# Editing a helical minibinder against a cyanobacterial DUF2288 protein

The target was a DUF2288 domain-containing protein from Cyanobacteriota, and the sequence used may represent just one domain of it.

Target sequence: MSDFKAQLKEQLAEVDWKDLIPHAQRDALIIVHPQLDLIEVGCAIALDDTFLVQNWISEQLIKKPSSEELSNWNEEPEIKFKTLIVQPFVIASVIPSI

The site combined hydrophobic and polar surface. Target residues Ile30, Ile45, Val53, Ile57, Ile62 and Phe89 supplied nonpolar side chains, while Asp27, Asp48, Lys63 and Lys64 contributed charges from loops. A largely polar helical stretch of the target added Ser67, Glu68, Leu70, Ser71 and Glu75.

Starting minibinder, 88 residues: SFRINLYLSLNSLRSNVKSLKKHMPTEKILKFYKLALENFKREFKEFFGDDDDDSEEIKKDKKEYEKLLKEAEKLIKKRKKELEKKNQ

Here is the predicted structure of the unmutated complex.
Amino acid sequence: MSDFKAQLKEQLAEVDWKDLIPHAQRDALIIVHPQLDLIEVGCAIALDDTFLVQNWISEQLIKKPSSEELSNWNEEPEIKFKTLIVQPFVIASVIPSI
Amino acid sequence: SFRINLYLSLNSLRSNVKSLKKHMPTEKILKFYKLALENFKREFKEFFGDDDDDSEEIKKDKKEYEKLLKEAEKLIKKRKKELEKKNQ
Repeated sequence: MSDFKAQLKEQLAEVDWKDLIPHAQRDALIIVHPQLDLIEVGCAIALDDTFLVQNWISEQLIKKPSSEELSNWNEEPEIKFKTLIVQPFVIASVIPSI
Repeated sequence: SFRINLYLSLNSLRSNVKSLKKHMPTEKILKFYKLALENFKREFKEFFGDDDDDSEEIKKDKKEYEKLLKEAEKLIKKRKKELEKKNQ
């Protein structure tokens, strides 16, 4: 276990869709399904674990935002996301409402 | 990394084609599909360039990407015509 995982945990942030728009525009935003641990996904991407990441992509657990999601979120600017920065990407998962 | 970016892009394009086949988009959503297609075309050039001496795995992905680009363009054009007809 490295200090890298602890560094990612400290970088966790809650943001609105508005804050993510610039990252989507530069094609750097990755959407992570809420069932996955965002820290574990961040670690896998940072370590270039291509097999694990490819498996998550094929299962639709990580993806780029769809055209429908982009359109819908533009109309719900208060929707909340949990985020990490894993350069050059920003990874995010929707925070479910209560 | 290059491989993660390629696979994310390819999966996103697959998803767009699937959605365009299954659902009639609104005019607003169709605009996003058009913008996405232009980004996919740019990414294709970035991923594959002009060099065809790539590995067999890369050549396979290139073929699929090209096929999906053509299919996405046809579907967007079809949905545009269908939306114009509905608005009459």

The binder's first helix placed Ile4, Tyr7, Leu8 and Asn11 against the target, and its second helix contributed Lys28, Ile29, Phe32, Tyr33 and Glu43. Each trial edited the best design so far, called the incumbent. All structures and binding outcomes here came from computation, and none was measured.

## 1. S12N/S19L

S12N/S19L was predicted to be neutral. In helix 1, Ser12 had only grazed target Lys64, and the longer Asn12 rested against it. Ser19 had made a marginal contact with target Glu68, which Leu19 did not keep. The small gain and small loss may have cancelled, or neither may have mattered. The starting design remained the incumbent.

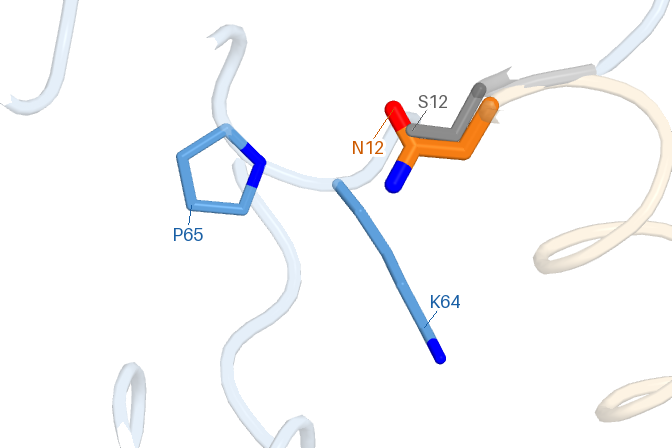
S12N near target Lys64 and Pro65, with the old side chain in gray, the new one in orange and target residues in blue. Each close-up shows one of several predicted models, with close polar atoms joined by dashes; some don't hold up in repeat predictions, and the text doesn't count them.

## 2. I4L/E38S

Predicted affinity fell with I4L/E38S, and the pair was discarded. Ile4, early in helix 1, had nestled against target Asp48, Thr50 and Val53, whereas Glu38 in helix 2 had no consistent partner on the target. The variant could not be placed reliably, so its contacts were unknown. Position 4 was the likelier cause, given its location, but this trial could not separate the edits.

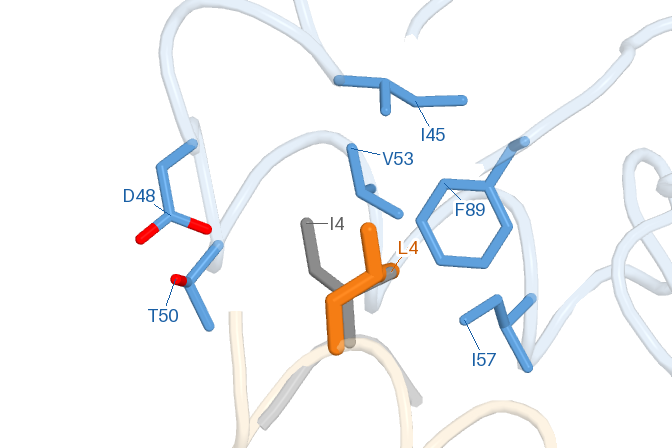
I4L among target Ile45, Asp48, Thr50, Val53, Ile57 and Phe89.

## 3. Y7T

Y7T left predicted affinity about where it was. Tyr7 in helix 1 had lain against target Gln54. Threonine kept that contact, added a hydrogen bond to it and also reached target Ile57. Elsewhere, binder Arg3 met target Gln54, while binder Leu8 lost target Lys64. The new hydrogen bond came with no net advantage, and the edit was not kept.

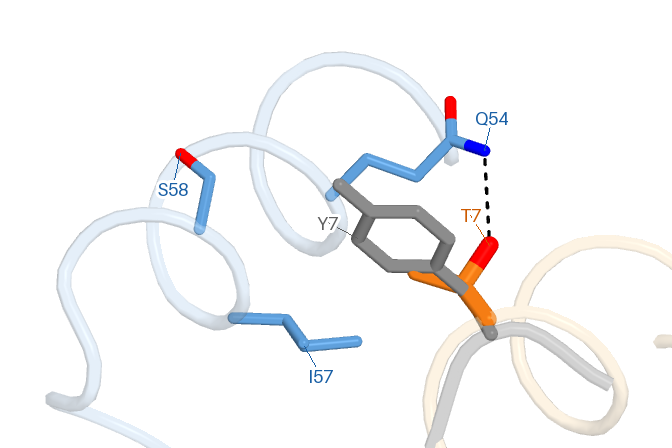
Y7T beside target Gln54, Ile57 and Ser58.

## 4. Y7R

Y7R was level with the incumbent by the score and was set aside. Arginine leaned on target Gln54 much as tyrosine had. With aromatic, small polar and positively charged side chains all faring alike, position 7 appeared to have little need for a particular chemistry.

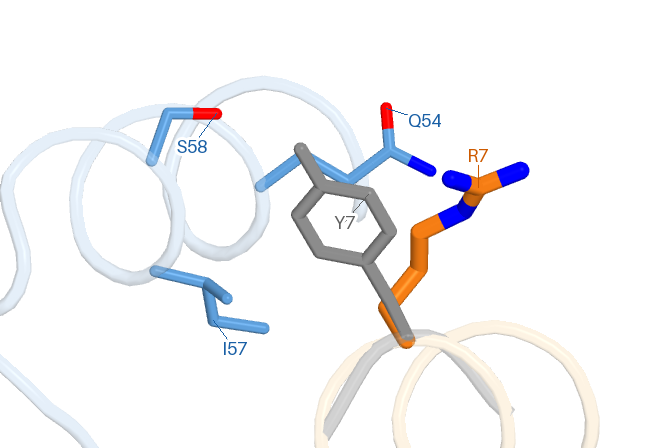
Y7R with target Gln54, Ile57 and Ser58.

## 5. I4P

I4P was predicted to be deleterious and was dropped. No dependable binding arrangement emerged to compare with isoleucine's fit against target Asp48, Thr50 and Val53. Proline has less reach, lacks a backbone amide hydrogen and restricts the chain, so either lost packing or a distorted start to helix 1 could have been responsible.

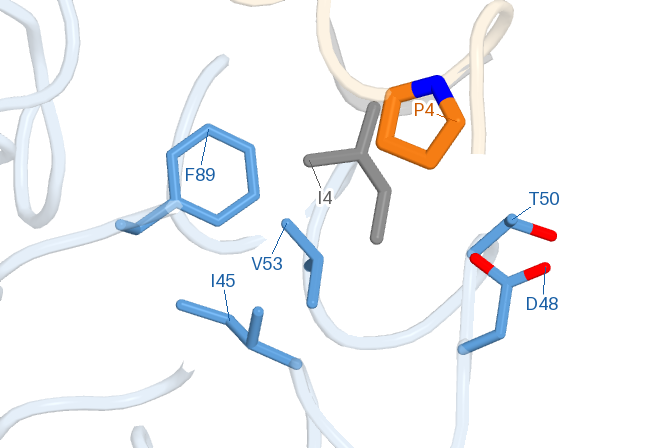
I4P overlaid on the earlier design's pose, near target Asp48, Thr50 and Val53.

## 6. S1R/F32S

With S1R/F32S, predicted affinity was essentially unchanged. At the binder's N-terminus, Ser1 had hydrogen-bonded to target Asp48. Arg1 bonded to that residue through its backbone, formed a hydrogen bond to the backbone of target Gln87 and touched target Pro88.

In helix 2, Phe32 had covered target Ser67, Leu70 and Ser71, of which the small Ser32 retained only Ser67. Either the aromatic ring was dispensable or the arginine made up for its loss. Neither edit was carried forward.

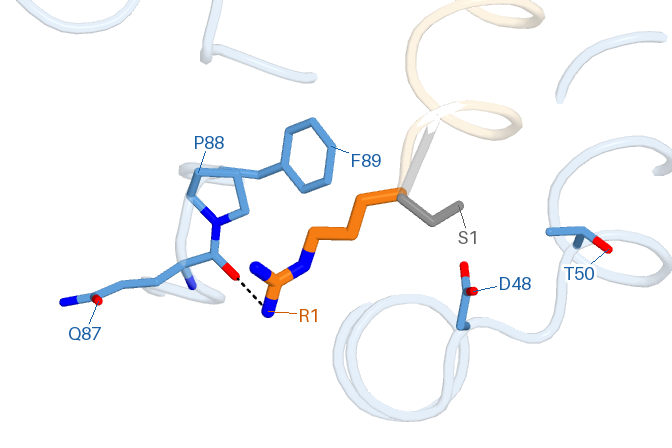
S1R alongside target Asp48, Thr50, Gln87, Pro88 and Phe89.

## 7. I4Y/I29Y

The I4Y/I29Y variant was expected to be a weaker binder and was rejected. Ile4 had sat against target Asp48, Thr50 and Val53, and Ile29 in helix 2 against target Glu68. With both replaced by bulky aromatic rings, the binder's placement became uncertain. Crowding was a plausible reason, though it could not be assigned to either position.

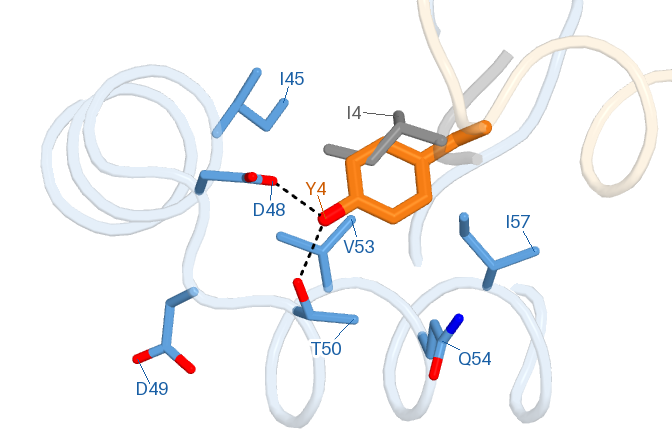
I4Y with target residues including Ile45, Asp48, Thr50, Val53 and Ile57.

## 8. I4R/K28E

I4R/K28E was inferior by the score, so the incumbent stood. Arginine put a long, charged side chain where Ile4 had met target Val53 and its neighbours. In helix 2, K28E reversed the charge of a lysine that had formed a salt bridge with target Glu75. Either change could have hurt, and the modelled complex was too uncertain to show which.

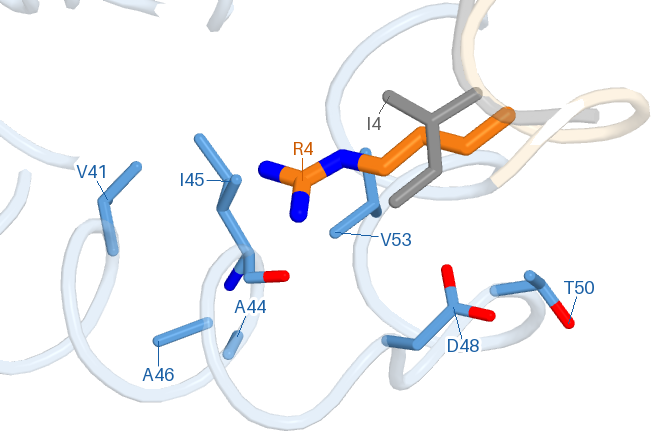
I4R superimposed on the earlier design's pose, with target Ile45, Asp48, Thr50 and Val53.

## 9. L8E

L8E lowered predicted affinity and was not retained. Leu8 in helix 1 had been tucked against target Ile30, Ile57, Lys63 and Lys64, and the glutamate variant gave no trustworthy complex. The lysines might look like good partners for an acid, but the cost of stripping water from a carboxylate beside isoleucines probably outweighed any attraction.

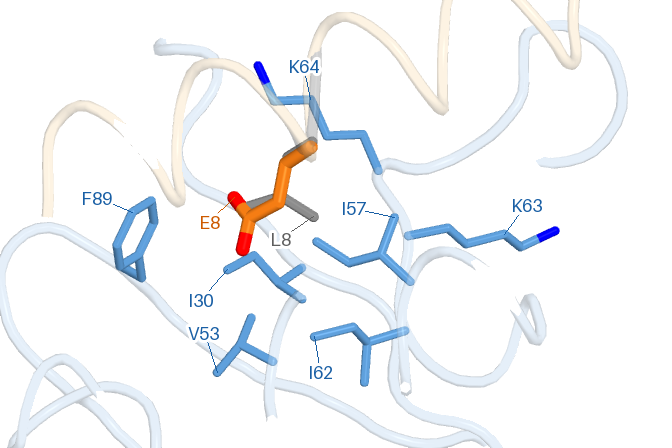
L8E placed on the earlier design's pose, among target Ile30, Ile57, Lys63 and Lys64.

## 10. I4L

I4L alone was predicted to be deleterious and was discarded. As in trial 2, the binder had no reliable placement, so this edit was enough to do harm without E38S. Leucine matches isoleucine in size and is similarly hydrophobic, but it branches one carbon farther from the backbone. The surface formed by target Asp48, Thr50 and Val53 therefore seemed to select for shape.

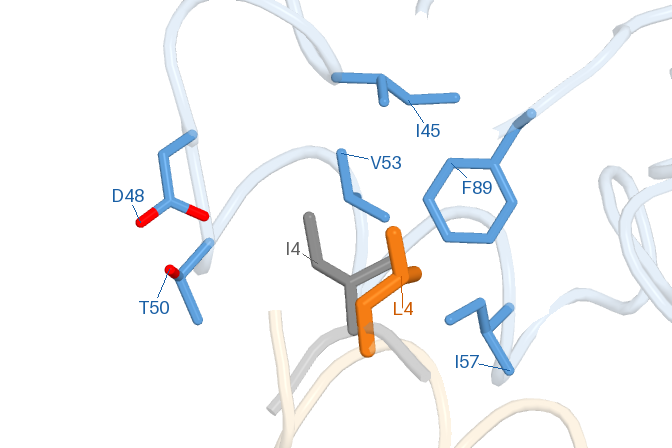
I4L next to target Ile45, Asp48, Thr50, Val53, Ile57 and Phe89.

## 11. S9E

S9E came out neutral in the prediction and was not kept. Ser9 in helix 1 had brushed target Lys64. Glu9 formed a salt bridge with that lysine but also approached the like-charged target Asp27. Meanwhile binder Glu43 lost its own bridge to the same lysine, and binder Ser1 settled against target Asp48. In effect, one salt bridge replaced another, which may explain the lack of gain.

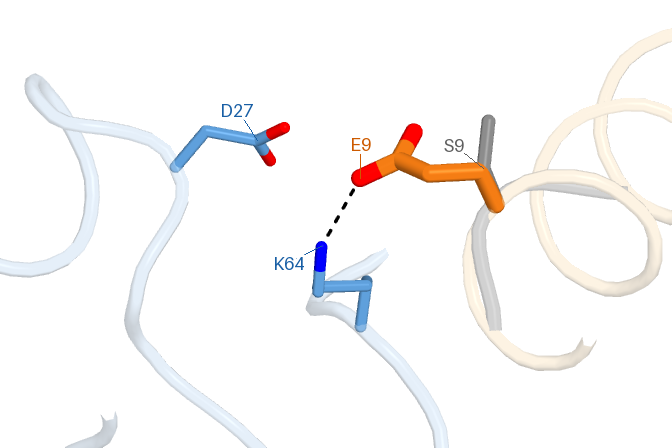
S9E with target Asp27 and Lys64.

## 12. L8M

Predicted affinity fell with L8M, and leucine stayed. Methionine is hydrophobic too, yet no convincing arrangement replaced leucine's fit against target Ile30, Ile57, Lys63 and Lys64. An unbranched, more flexible side chain may have filled that space less well. As at position 4, nonpolar character alone appeared insufficient.

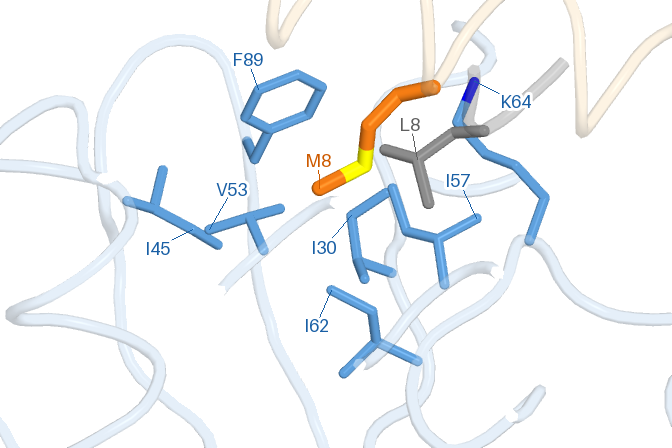
L8M amid target Ile30, Ile45, Val53, Ile57, Ile62, Lys64 and Phe89.

## 13. L8N/I29R

L8N/I29R was expected to give a weaker binder, leaving the starting design in place. Asparagine brought a polar amide to the spot where Leu8 had met target Ile30 and Ile57. Arg29 could in principle have paired with target Glu68, which Ile29 had touched, but the complex was too doubtful to tell. Earlier results made position 8 the main suspect without clearing I29R.

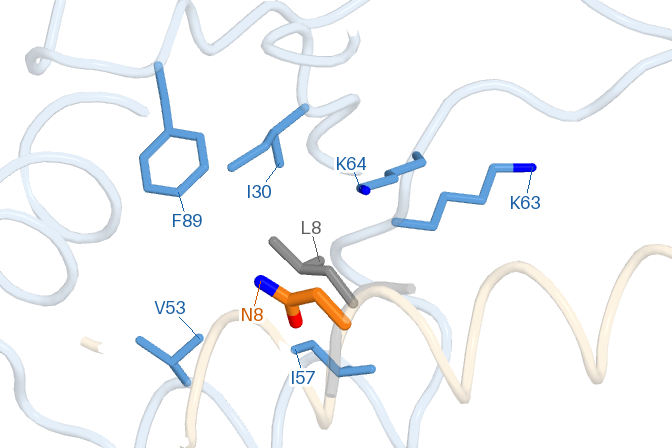
L8N mapped onto the earlier design's pose, near target Ile30, Ile57, Lys63 and Lys64.

## 14. E38K

E38K was predicted to be beneficial, and the variant became the incumbent. Neither glutamate nor lysine at this helix 2 position made a lasting contact with the target, so contacts did not explain the gain. The target carries more acidic than basic residues, and the charge reversal may have improved long-range attraction. An effect within the binder was also possible.

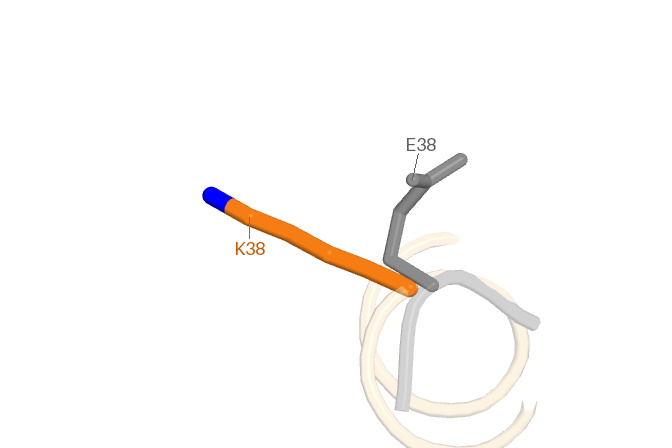
E38K, with no target residue close enough to be drawn.

## 15. F32Q

F32Q, made on the E38K design, was predicted to be neutral and was not adopted. Glutamine preserved phenylalanine's contacts with target Ser67 and Leu70 but gave up target Ser71. As a single edit, it indicated more clearly than trial 6 that this fairly polar part of the target did not need an aromatic partner.

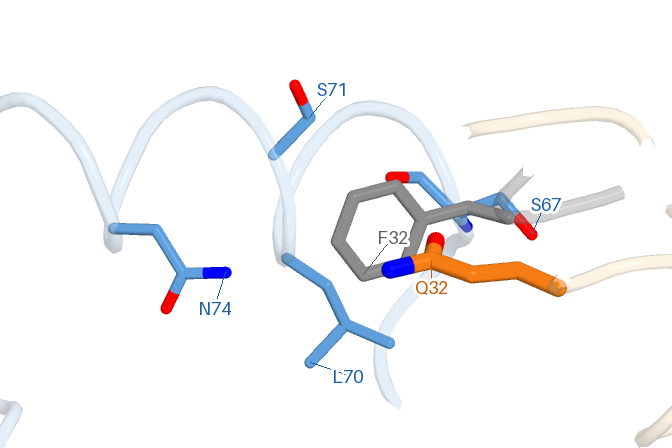
F32Q beside target Ser67, Leu70, Ser71 and Asn74.

## 16. N11D/F32N

Predicted affinity rose with N11D/F32N, and both edits joined E38K in the incumbent. In helix 1, Asp11 stayed against target Ile57 but lacked the hydrogen bond that Asn11 had made to target Gln60. In helix 2, Asn32 gave up the ring's contacts with target Leu70 and Ser71, remained against target Ser67 and hydrogen-bonded to its backbone.

A short amide may have suited that backbone group, and the new negative charge at position 11 may have benefited from the site's lysines, although no salt bridge appeared. Neither edit was tried alone, so the credit belonged to the pair.

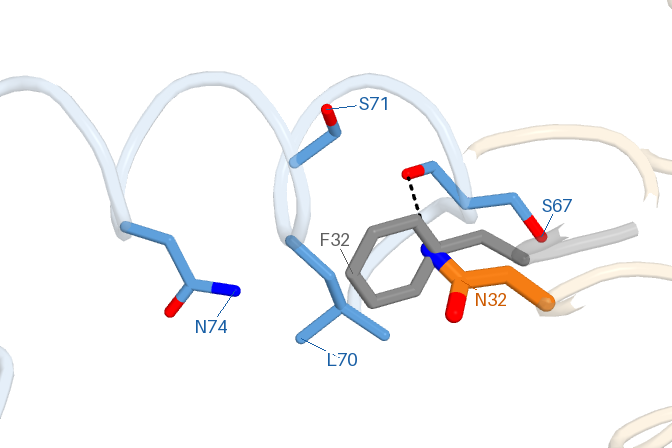
F32N with target Ser67, Leu70, Ser71 and Asn74.

## 17. F40H/D61K

F40H/D61K was superior by the score, and both edits were carried forward. Position 40 in helix 2 had no regular contact with the target before or after. In helix 3, Asp61 had none either, and Lys61 only skimmed target Gln54. So faint a contact explained little. D61K resembled E38K in swapping an acid for a base opposite an acidic target, but its effect could not be separated from that of F40H.

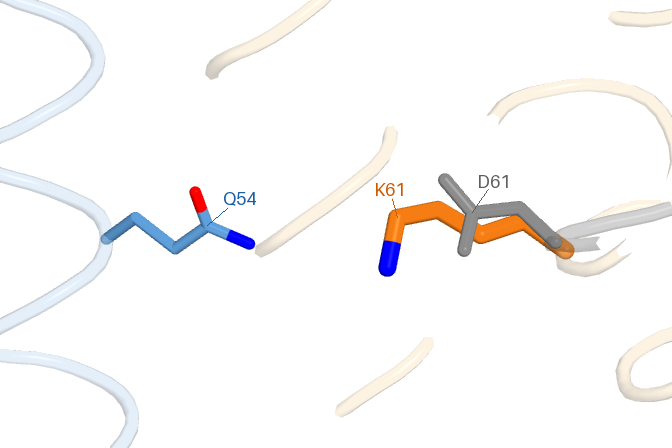
D61K and target Gln54.

## 18. F47M

The F47M variant was expected to be a stronger binder and took over as incumbent. Neither side chain at this helix 2 position engaged the target consistently, but contacts shifted elsewhere. Binder Asn32 gained target Leu70, and binder Asn39 gained target Asp27. Binder Asn5 lost target Phe89, and binder Leu8 lost target Lys63 and Lys64. Replacing a rigid ring with a flexible chain may have let the helices settle differently on the site.

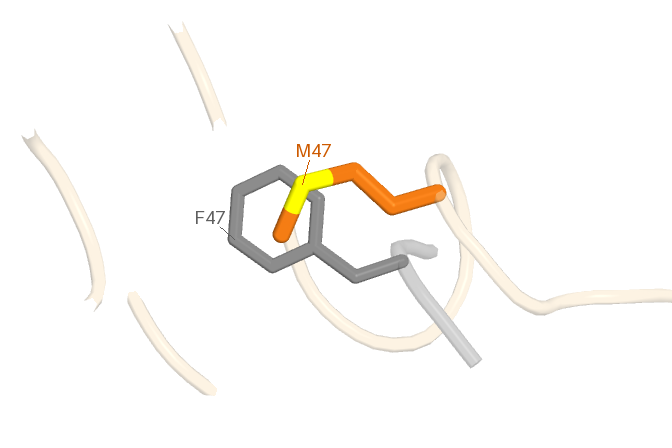
F47M, with no target residue near enough to be shown.

## 19. D11S

D11S was predicted to be deleterious, so aspartate was retained. Asp11 had rested on target Ile57, whereas the shorter serine made only glancing contact with target Ile57 and Gln60. Binder Ile4 also lost its contact with target Thr50, suggesting that helix 1 sat more loosely. Loss of the negative charge may have contributed as well.

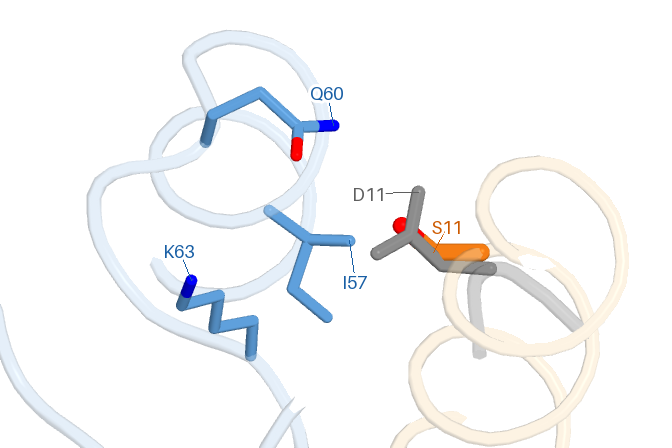
D11S near target Ile57, Gln60 and Lys63.

## The final design and what the target wants

The best design overall was the incumbent from trial 18, carrying N11D/F32N/E38K/F40H/F47M/D61K. It was far superior to the starting design by the score, and its interface was predicted with confidence.

Final sequence: SFRINLYLSLDSLRSNVKSLKKHMPTEKILKNYKLALKNHKREFKEMFGDDDDDSEEIKKKKKEYEKLLKEAEKLIKKRKKELEKKNQ

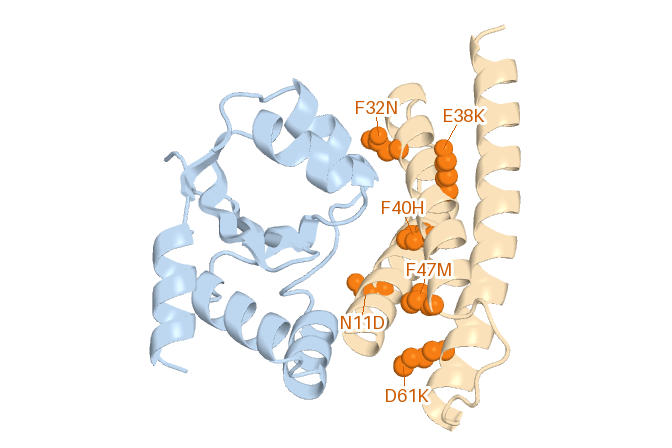
The whole final complex, with the target in pale blue, the binder in pale orange and side chains that differ from the start as orange spheres.

The predictions favored an interface anchored by closely fitting aliphatic side chains on helix 1. In the final model, binder Ile4 met target Asp48, Thr50 and Val53, and binder Leu8 met target Ile30, Ile57 and Ile62. Position 11 seemed to need enough side chain to rest on target Ile57, with aspartate preferred over serine. Position 7, facing target Gln54, accepted varied chemistry.

On helix 2, position 32 tolerated polar residues, and the best design used asparagine there to hydrogen-bond to the backbone of target Ser67. Binder Ile29 and Tyr33 lay against the same target helix, and binder Glu43 paired with target Lys64, though none of these was tested alone. Away from the main contacts, the predictions favored lysine at binder position 38, methionine at 47 and the F40H/D61K pair.

Above all, the predictions argued against replacing binder Ile4 or Leu8, even with similar hydrophobic residues. They also gave no reward for an added hydrogen bond or salt bridge at positions 7 and 9, where each came with the loss of an existing contact.